# Designing a nanobody against ribosomal protein uL29

The target is uL29, a protein of the large ribosomal subunit, from Acidobacteriota. The site is mostly helical, with leucines and valines lying among charged side chains.

Target sequence: MAKKNIAKLRNMSPEALQKEELGLREEIWKLRIQLTTGQLQDPQKVRRVRQDLARVLTIRREVEMQAARTSES

The binder is a 126-residue nanobody that starts as: QVQLVESGGGLVQAGGSLRLSCAASGRTSSIFNMGWFRQAQGKEREFVATIKLVVGSTYYTNSVKGRFTISRDDATNTVYLQMNSLKPEDTAIYYCAASDFPILDDNIREGDYDYWGQGTQVTVSS

Computed backbone of the complex, before any changes:
Amino acid sequence: MAKKNIAKLRNMSPEALQKEELGLREEIWKLRIQLTTGQLQDPQKVRRVRQDLARVLTIRREVEMQAARTSES
Amino acid sequence: QVQLVESGGGLVQAGGSLRLSCAASGRTSSIFNMGWFRQAQGKEREFVATIKLVVGSTYYTNSVKGRFTISRDDATNTVYLQMNSLKPEDTAIYYCAASDFPILDDNIREGDYDYWGQGTQVTVSS
């Protein structure tokens, strides 16, 4: 389902992933305000961004572990 | 299920300014990013600028930084590209694009966008 998006995340630099993580956290905060005020038409949009944040965090850990293994040689 | 309509293109002298507009309609609640690409004759379509609609973060290709400004109007689902200090090399068809995915790579590519407008011609004469 999100296989295309996961492949994109794995090709991003650690710096880009960190930048996007911070952006996703801000998006969640703003979308929650919109949901609370009744301005958000699609309540699932908050859930979608939370799922994307979780994927970013998982990929960041994978990249960090892979970089550590490369330095073992 | 998202339609994008560009406007504001035209002929302008070098050093001049133009403002492009892109109005989104349809299932606009699903889009996270809107931006601009351009294609000069005989070249591949290249990234110009994009904005994250929720947070307002902006991204530009290096050749337009300081001259182009992307902005949004939340009330009308419209995104603008203010183009100042135009050069002949800015001549191209400018396309509005939108994405259902909130995350942007360092290397922003046309394949990252799901919806496209028909394009508007910008011609900068010397």

Nothing here is measured: every structure and outcome is a computed prediction. Numbering is sequential along each chain and follows no antibody scheme.

At the start, the binder's CDR1 loop lies against target K45, R48 and V49. CDR2 meets target E20, E26, E27 and L31, while CDR3 covers target K8, L9, M12, E20, L24 and D52. Each candidate is made from the best design so far, called the parent, and all mutations are in the binder.

## L104F

What does L104F do to binding? Predicted binding falls sharply. In CDR3, L104 has a backbone hydrogen bond with target E20. The candidate has no reliable pose, so contacts cannot explain the loss.

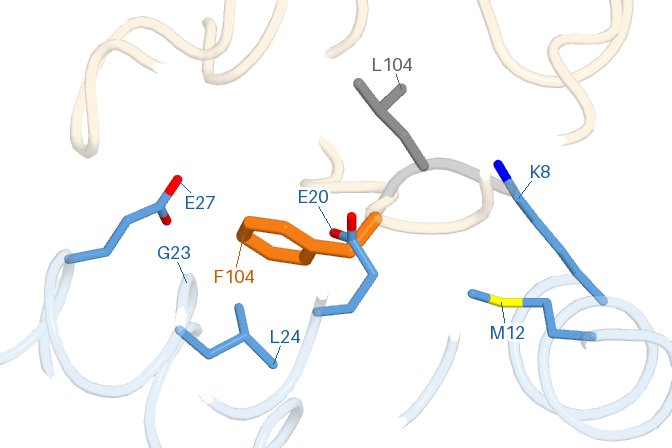
L104F overlaid on the parent's pose near target E20 and L24, with the old side chain gray, the new one orange and target residues blue. In every panel, a dashed line is a polar contact in that particular model; the discussion ignores those that don't recur across predictions.

## S29G + F101L + I103L + L104Q

Which way does binding move with S29G + F101L + I103L + L104Q? Steeply downward, the prediction says. The parent's S29 and L104 make backbone hydrogen bonds to the target, while its F101 and I103 both rest on target L9. No convincing complex forms, and no single mutation can be blamed.

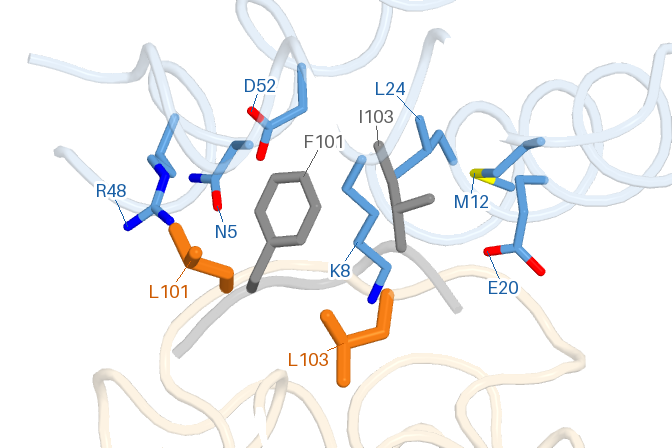
F101L and I103L overlaid on the parent's pose, near target N5, M12, L24 and D52.

## S29Q + V55S + L104K + D105W

Should you worry about S29Q + V55S + L104K + D105W? Yes, binding is predicted to be far worse. All three loops change, including V55 against target E26 and E27, and D105 against target M12. The binder's placement becomes uncertain, leaving the cause unresolved.

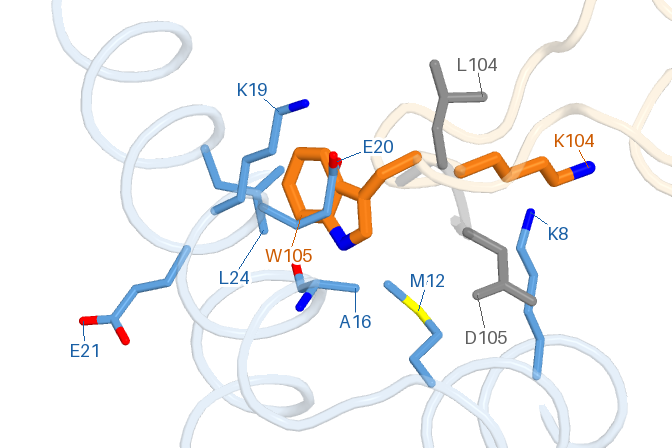
L104K and D105W overlaid on the parent's pose, near target M12, A16 and E20.

## V54A + D105T + I108V + Y113F

Is V54A + D105T + I108V + Y113F worth keeping? No, predicted binding declines. In CDR2, A54 still touches target E27 but no longer reaches L31. Binder position 105 stays on target M12, and 108 and 113 have no lasting contact. Lost hydrophobic packing is a plausible cause, though not isolated.

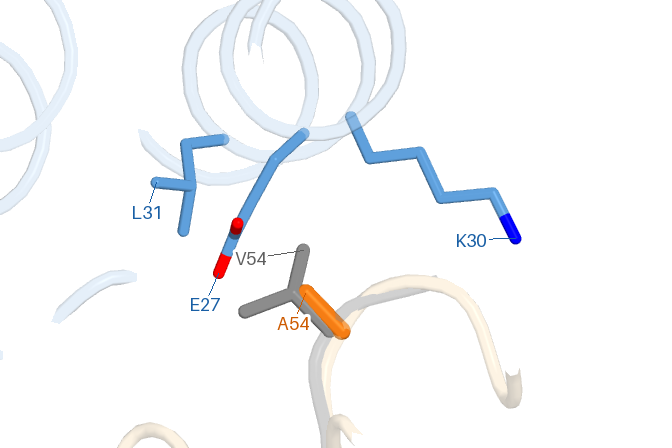
V54A beside target E27, K30 and L31.

## Y59F

Does Y59F make a better binder than the parent? No, it is predicted to be much poorer. Y59 in CDR2 only grazes target K19 and E20, yet removing its hydroxyl leaves no dependable pose. Such faint contacts do not explain the drop.

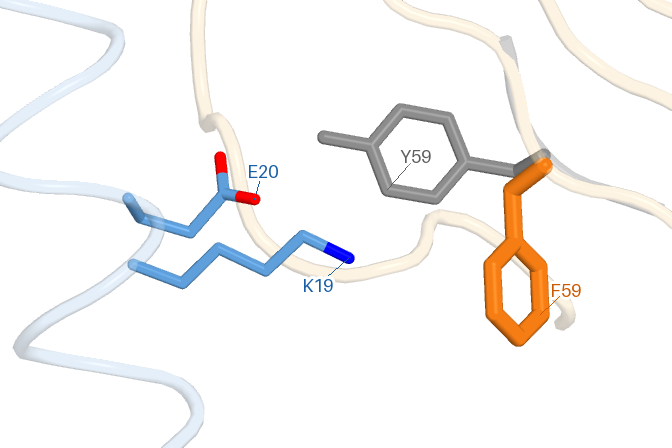
Y59F overlaid on the parent's pose, near target K19 and E20.

## V55S

What follows from V55S alone? Expected binding is greatly reduced. V55 in CDR2 lies against target E26 and E27, whereas the candidate finds no clear placement. Glutamate has a nonpolar stem, which small, polar serine may cover poorly.

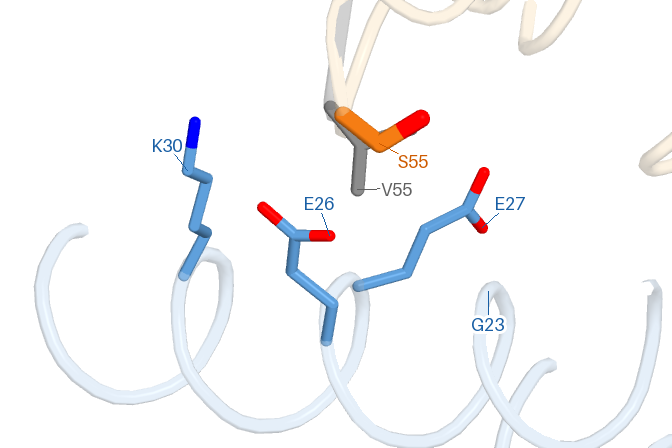
V55S overlaid on the parent's pose, near target E26 and E27.

## V55Q

In which direction does V55Q take binding? Modelled binding deteriorates badly, again without a trustworthy pose. Since a longer polar residue also fails, valine's compact, branched shape may be what suits target E26 and E27.

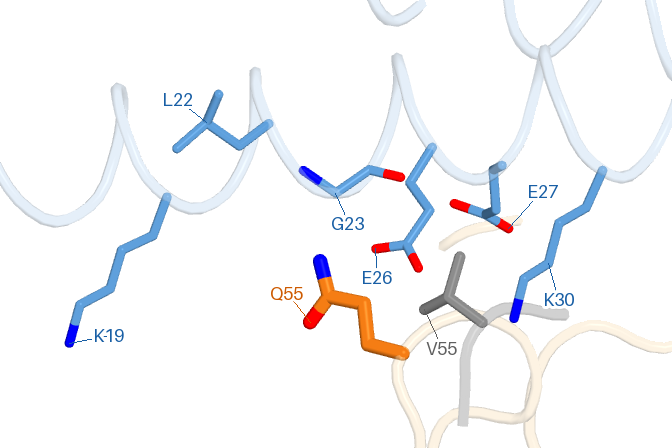
V55Q beside target G23, E26, E27 and K30.

## F32W + L104R

Is F32W + L104R cause for concern? Yes, a large loss is predicted. F32 in CDR1 sits against target K45, R48 and V49, and the candidate cannot be placed reliably. Either the larger ring or the new CDR3 charge could be responsible.

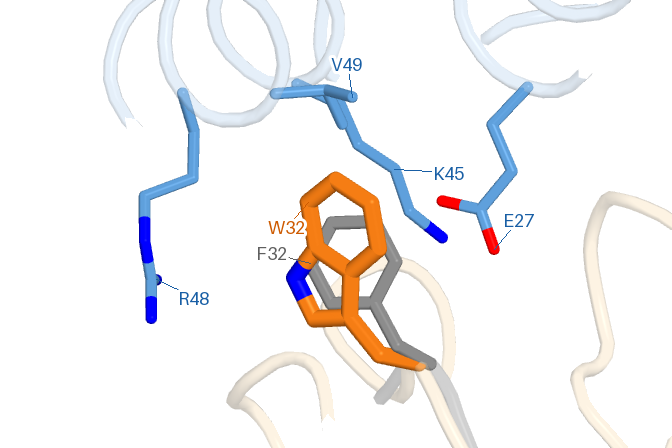
F32W overlaid on the parent's pose, near target K45, R48 and V49.

## F32V + I103H

Would you keep F32V + I103H? No, computed binding drops steeply, with no credible pose. Valine removes the CDR1 ring, while histidine puts polarity where binder I103 meets target L9, M12 and L24. Either could spoil nonpolar packing.

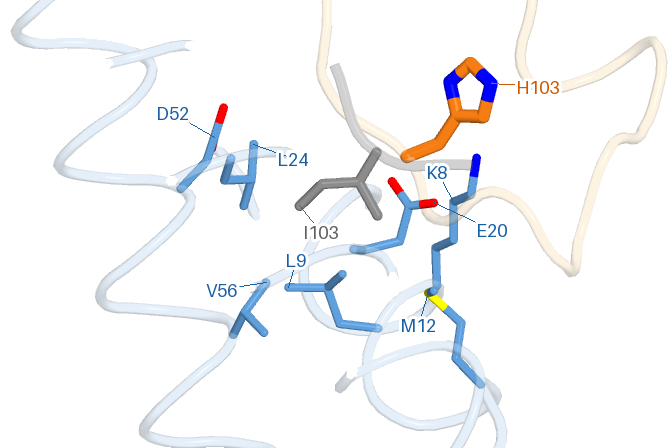
I103H overlaid on the parent's pose, near target L9, M12 and L24.

## D105T + D106E

Does D105T + D106E outperform the parent? Yes, it is the better predicted binder and becomes the parent. In CDR3, D105 rests on target M12 and D106 only brushes the target. Their replacements both hydrogen-bond to target E20, and E106 adds a backbone hydrogen bond with target K8 and packing against M12.

The pose shifts: binder L104 gains target N5 and K8 as F101 leaves them, and binder K52 loses its salt bridge to target E20. Removing a negative charge at 105 and extending the reach of 106 may both help, but their shares are unknown.

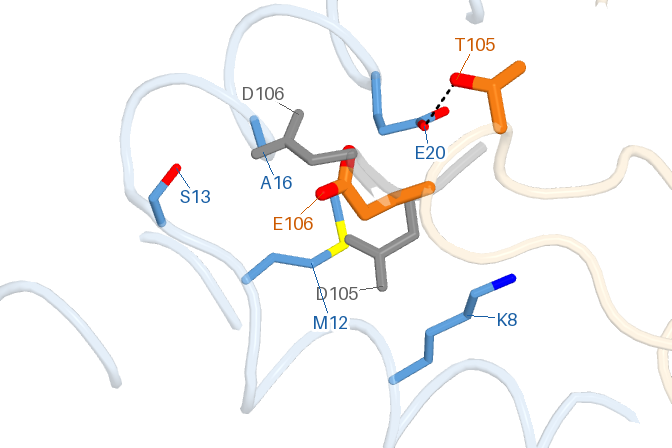
D105T and D106E beside target K8, M12 and E20.

## P102F

What is the consequence of P102F? Predicted binding is much reduced. P102 in CDR3 touches target V49 and D52, and the candidate has no settled pose. In this parent, the loop may need proline's rigidity or lack room for phenylalanine.

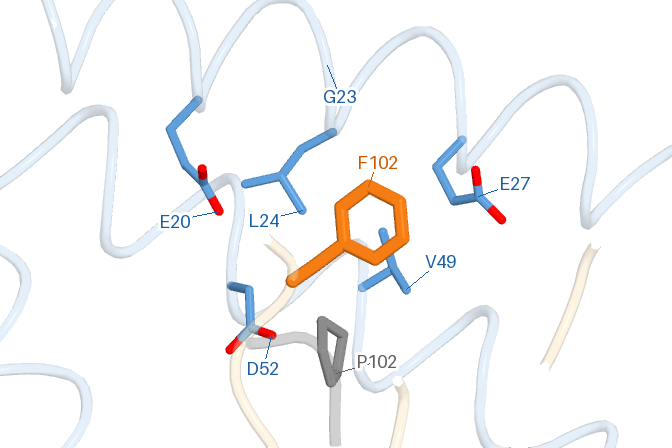
P102F near target L24, E27, V49 and D52.

## S30N + L104F + N107T + G111L

Where does S30N + L104F + N107T + G111L send binding? Downward, by prediction. Binder F104 reaches target M12, D52 and V56, T107 preserves a backbone bond with target K8, and N30 stays marginal. However, backbone bonds from binder G111 to target K4 and binder E106 to target K8 disappear, which may contribute.

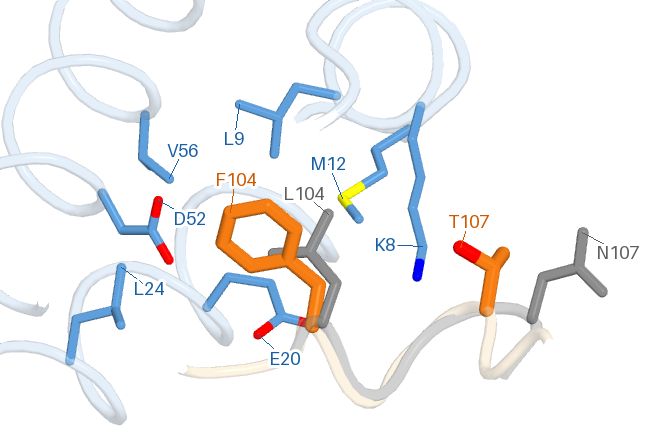
L104F and N107T near target K8, L9, M12 and V56.

## S29D + N107D

Might S29D + N107D harm binding? Yes, it is expected to worsen. Both positions keep their backbone bonds, to target K45 and K8 respectively, but neither acid gains a salt bridge. Despite gains elsewhere, binder F32 loses target R48, and binder L104 loses target N5 and K8. A nearby lysine apparently does not guarantee that an acid helps.

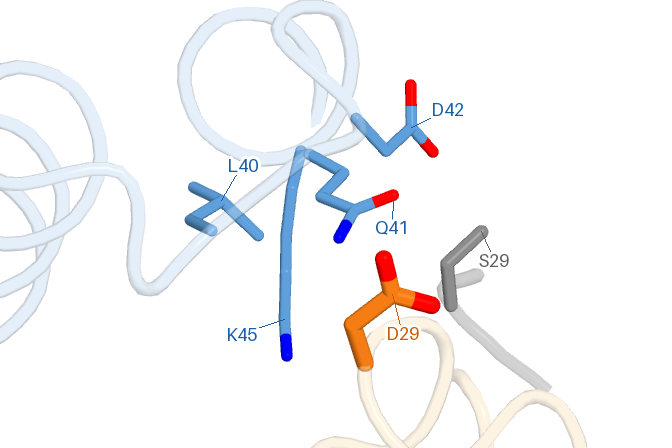
S29D beside target Q41, D42 and K45.

## L104F

Is L104F worth adopting in the current parent? Yes, predicted binding improves, and it is carried forward. The ring keeps target L9 and E20, trading N5 and K8 for M12, D52 and V56, while binder D100 gains a backbone bond with target R48.

This mutation fares badly in the starting design, so the shift accompanying D105T + D106E probably lets the ring fit this largely hydrophobic patch. The bond to target K4 is lost here too, so that loss alone does not sink a candidate.

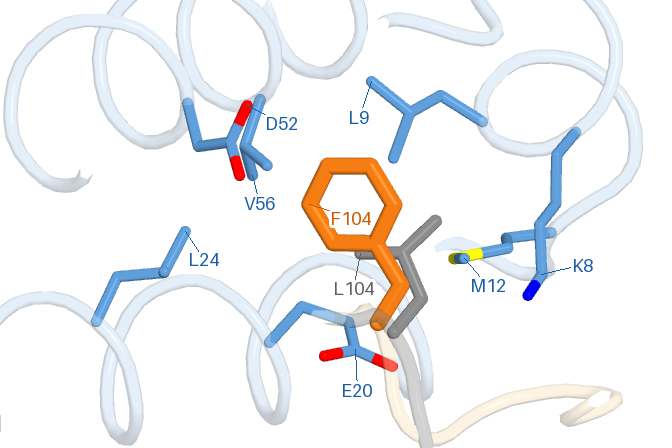
L104F among target L9, M12, L24, D52 and V56.

## V54Y

Is V54Y an advance on the parent? No, it is a poorer predicted binder. Tyrosine keeps target L31, leaves E27 and reaches Q34, L40 and K45. Meanwhile, binder I31 loses its bond to target K45, and binder S29 and V55 lose packing. The bulky ring seems to gain contacts at its neighbours' expense.

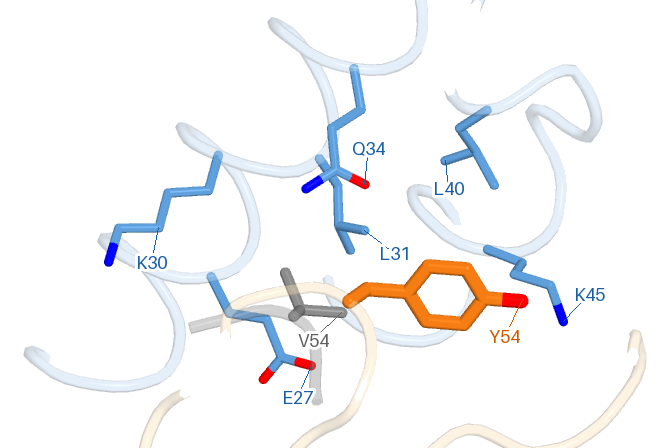
V54Y near target L31, Q34, L40 and K45.

## I31L + N33S + V55T + P102F

How does I31L + N33S + V55T + P102F affect binding? Predicted binding is enhanced, and all four mutations join the parent. Binder position 102 moves from target R48 and V49 to G23, L24 and E27, where glycine may leave room for a ring. Binder F104 adds target L24 and a backbone bond with K8.

Binder L31 and T55 preserve their predecessors' contacts, and S33 makes no steady contact. Threonine shares valine's branching, unlike serine or glutamine. P102F is harmful earlier, so its acceptance may depend on F104 or the accompanying mutations.

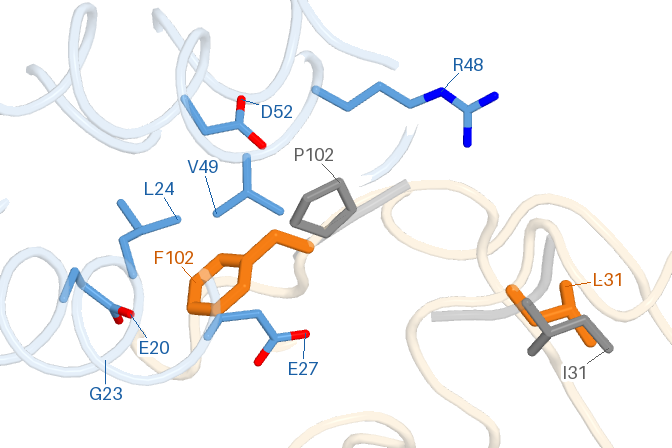
P102F and I31L with target G23, L24, E27 and R48.

## V54S + F104G

Should V54S + F104G make you uneasy? Yes, binding is predicted to worsen severely, and the pose becomes unreliable. Glycine removes the ring spanning target L9, M12, L24 and V56, while serine replaces the valine against target L31. Both plausibly cost hydrophobic packing.

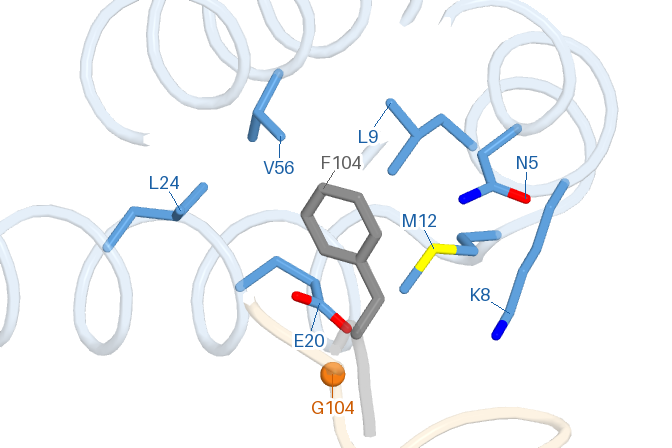
F104G near target L9, M12, L24 and V56.

## What this target favors

The best design carries I31L + N33S + V55T + P102F + L104F + D105T + D106E. It has a confidently modelled interface and is predicted to bind far better than the start.

Its sequence is: QVQLVESGGGLVQAGGSLRLSCAASGRTSSLFSMGWFRQAQGKEREFVATIKLVTGSTYYTNSVKGRFTISRDDATNTVYLQMNSLKPEDTAIYYCAASDFFIFTENIREGDYDYWGQGTQVTVSS

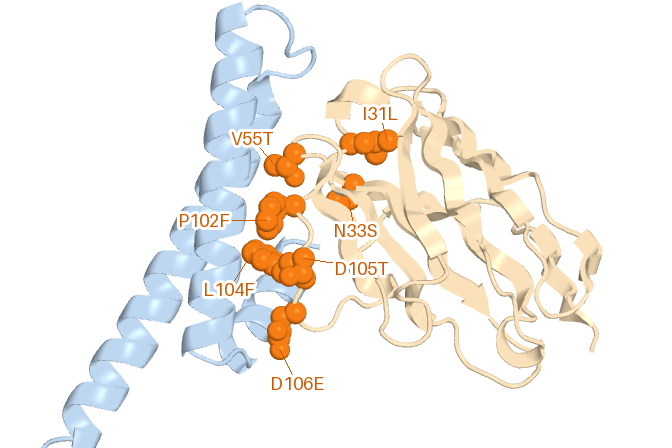
The final complex, with the target pale blue, the binder pale orange and mutated side chains as orange spheres.

In CDR3, the predictions favor an aromatic F104 against target L9, M12, L24 and V56, with F102 over target G23 and L24. Polar residues secure the edge: binder T105 and E106 hydrogen-bond to target E20, while binder E106, N107 and D112 engage target K8. Context matters, since F104 is favored only after the changes at 105 and 106, and F102 only alongside further mutations.

Elsewhere, they favor keeping binder F32 against target K45, R48 and V49, the backbone bonds from binder 29 and 31 to target K45, and tyrosine at 59. CDR2 appears to suit compact, branched residues: valine at 54, and valine or threonine at 55. The predictions argue against tyrosine at 54, serine or glutamine at 55, paired acids at 29 and 107, and shrinking 54 and 104 together.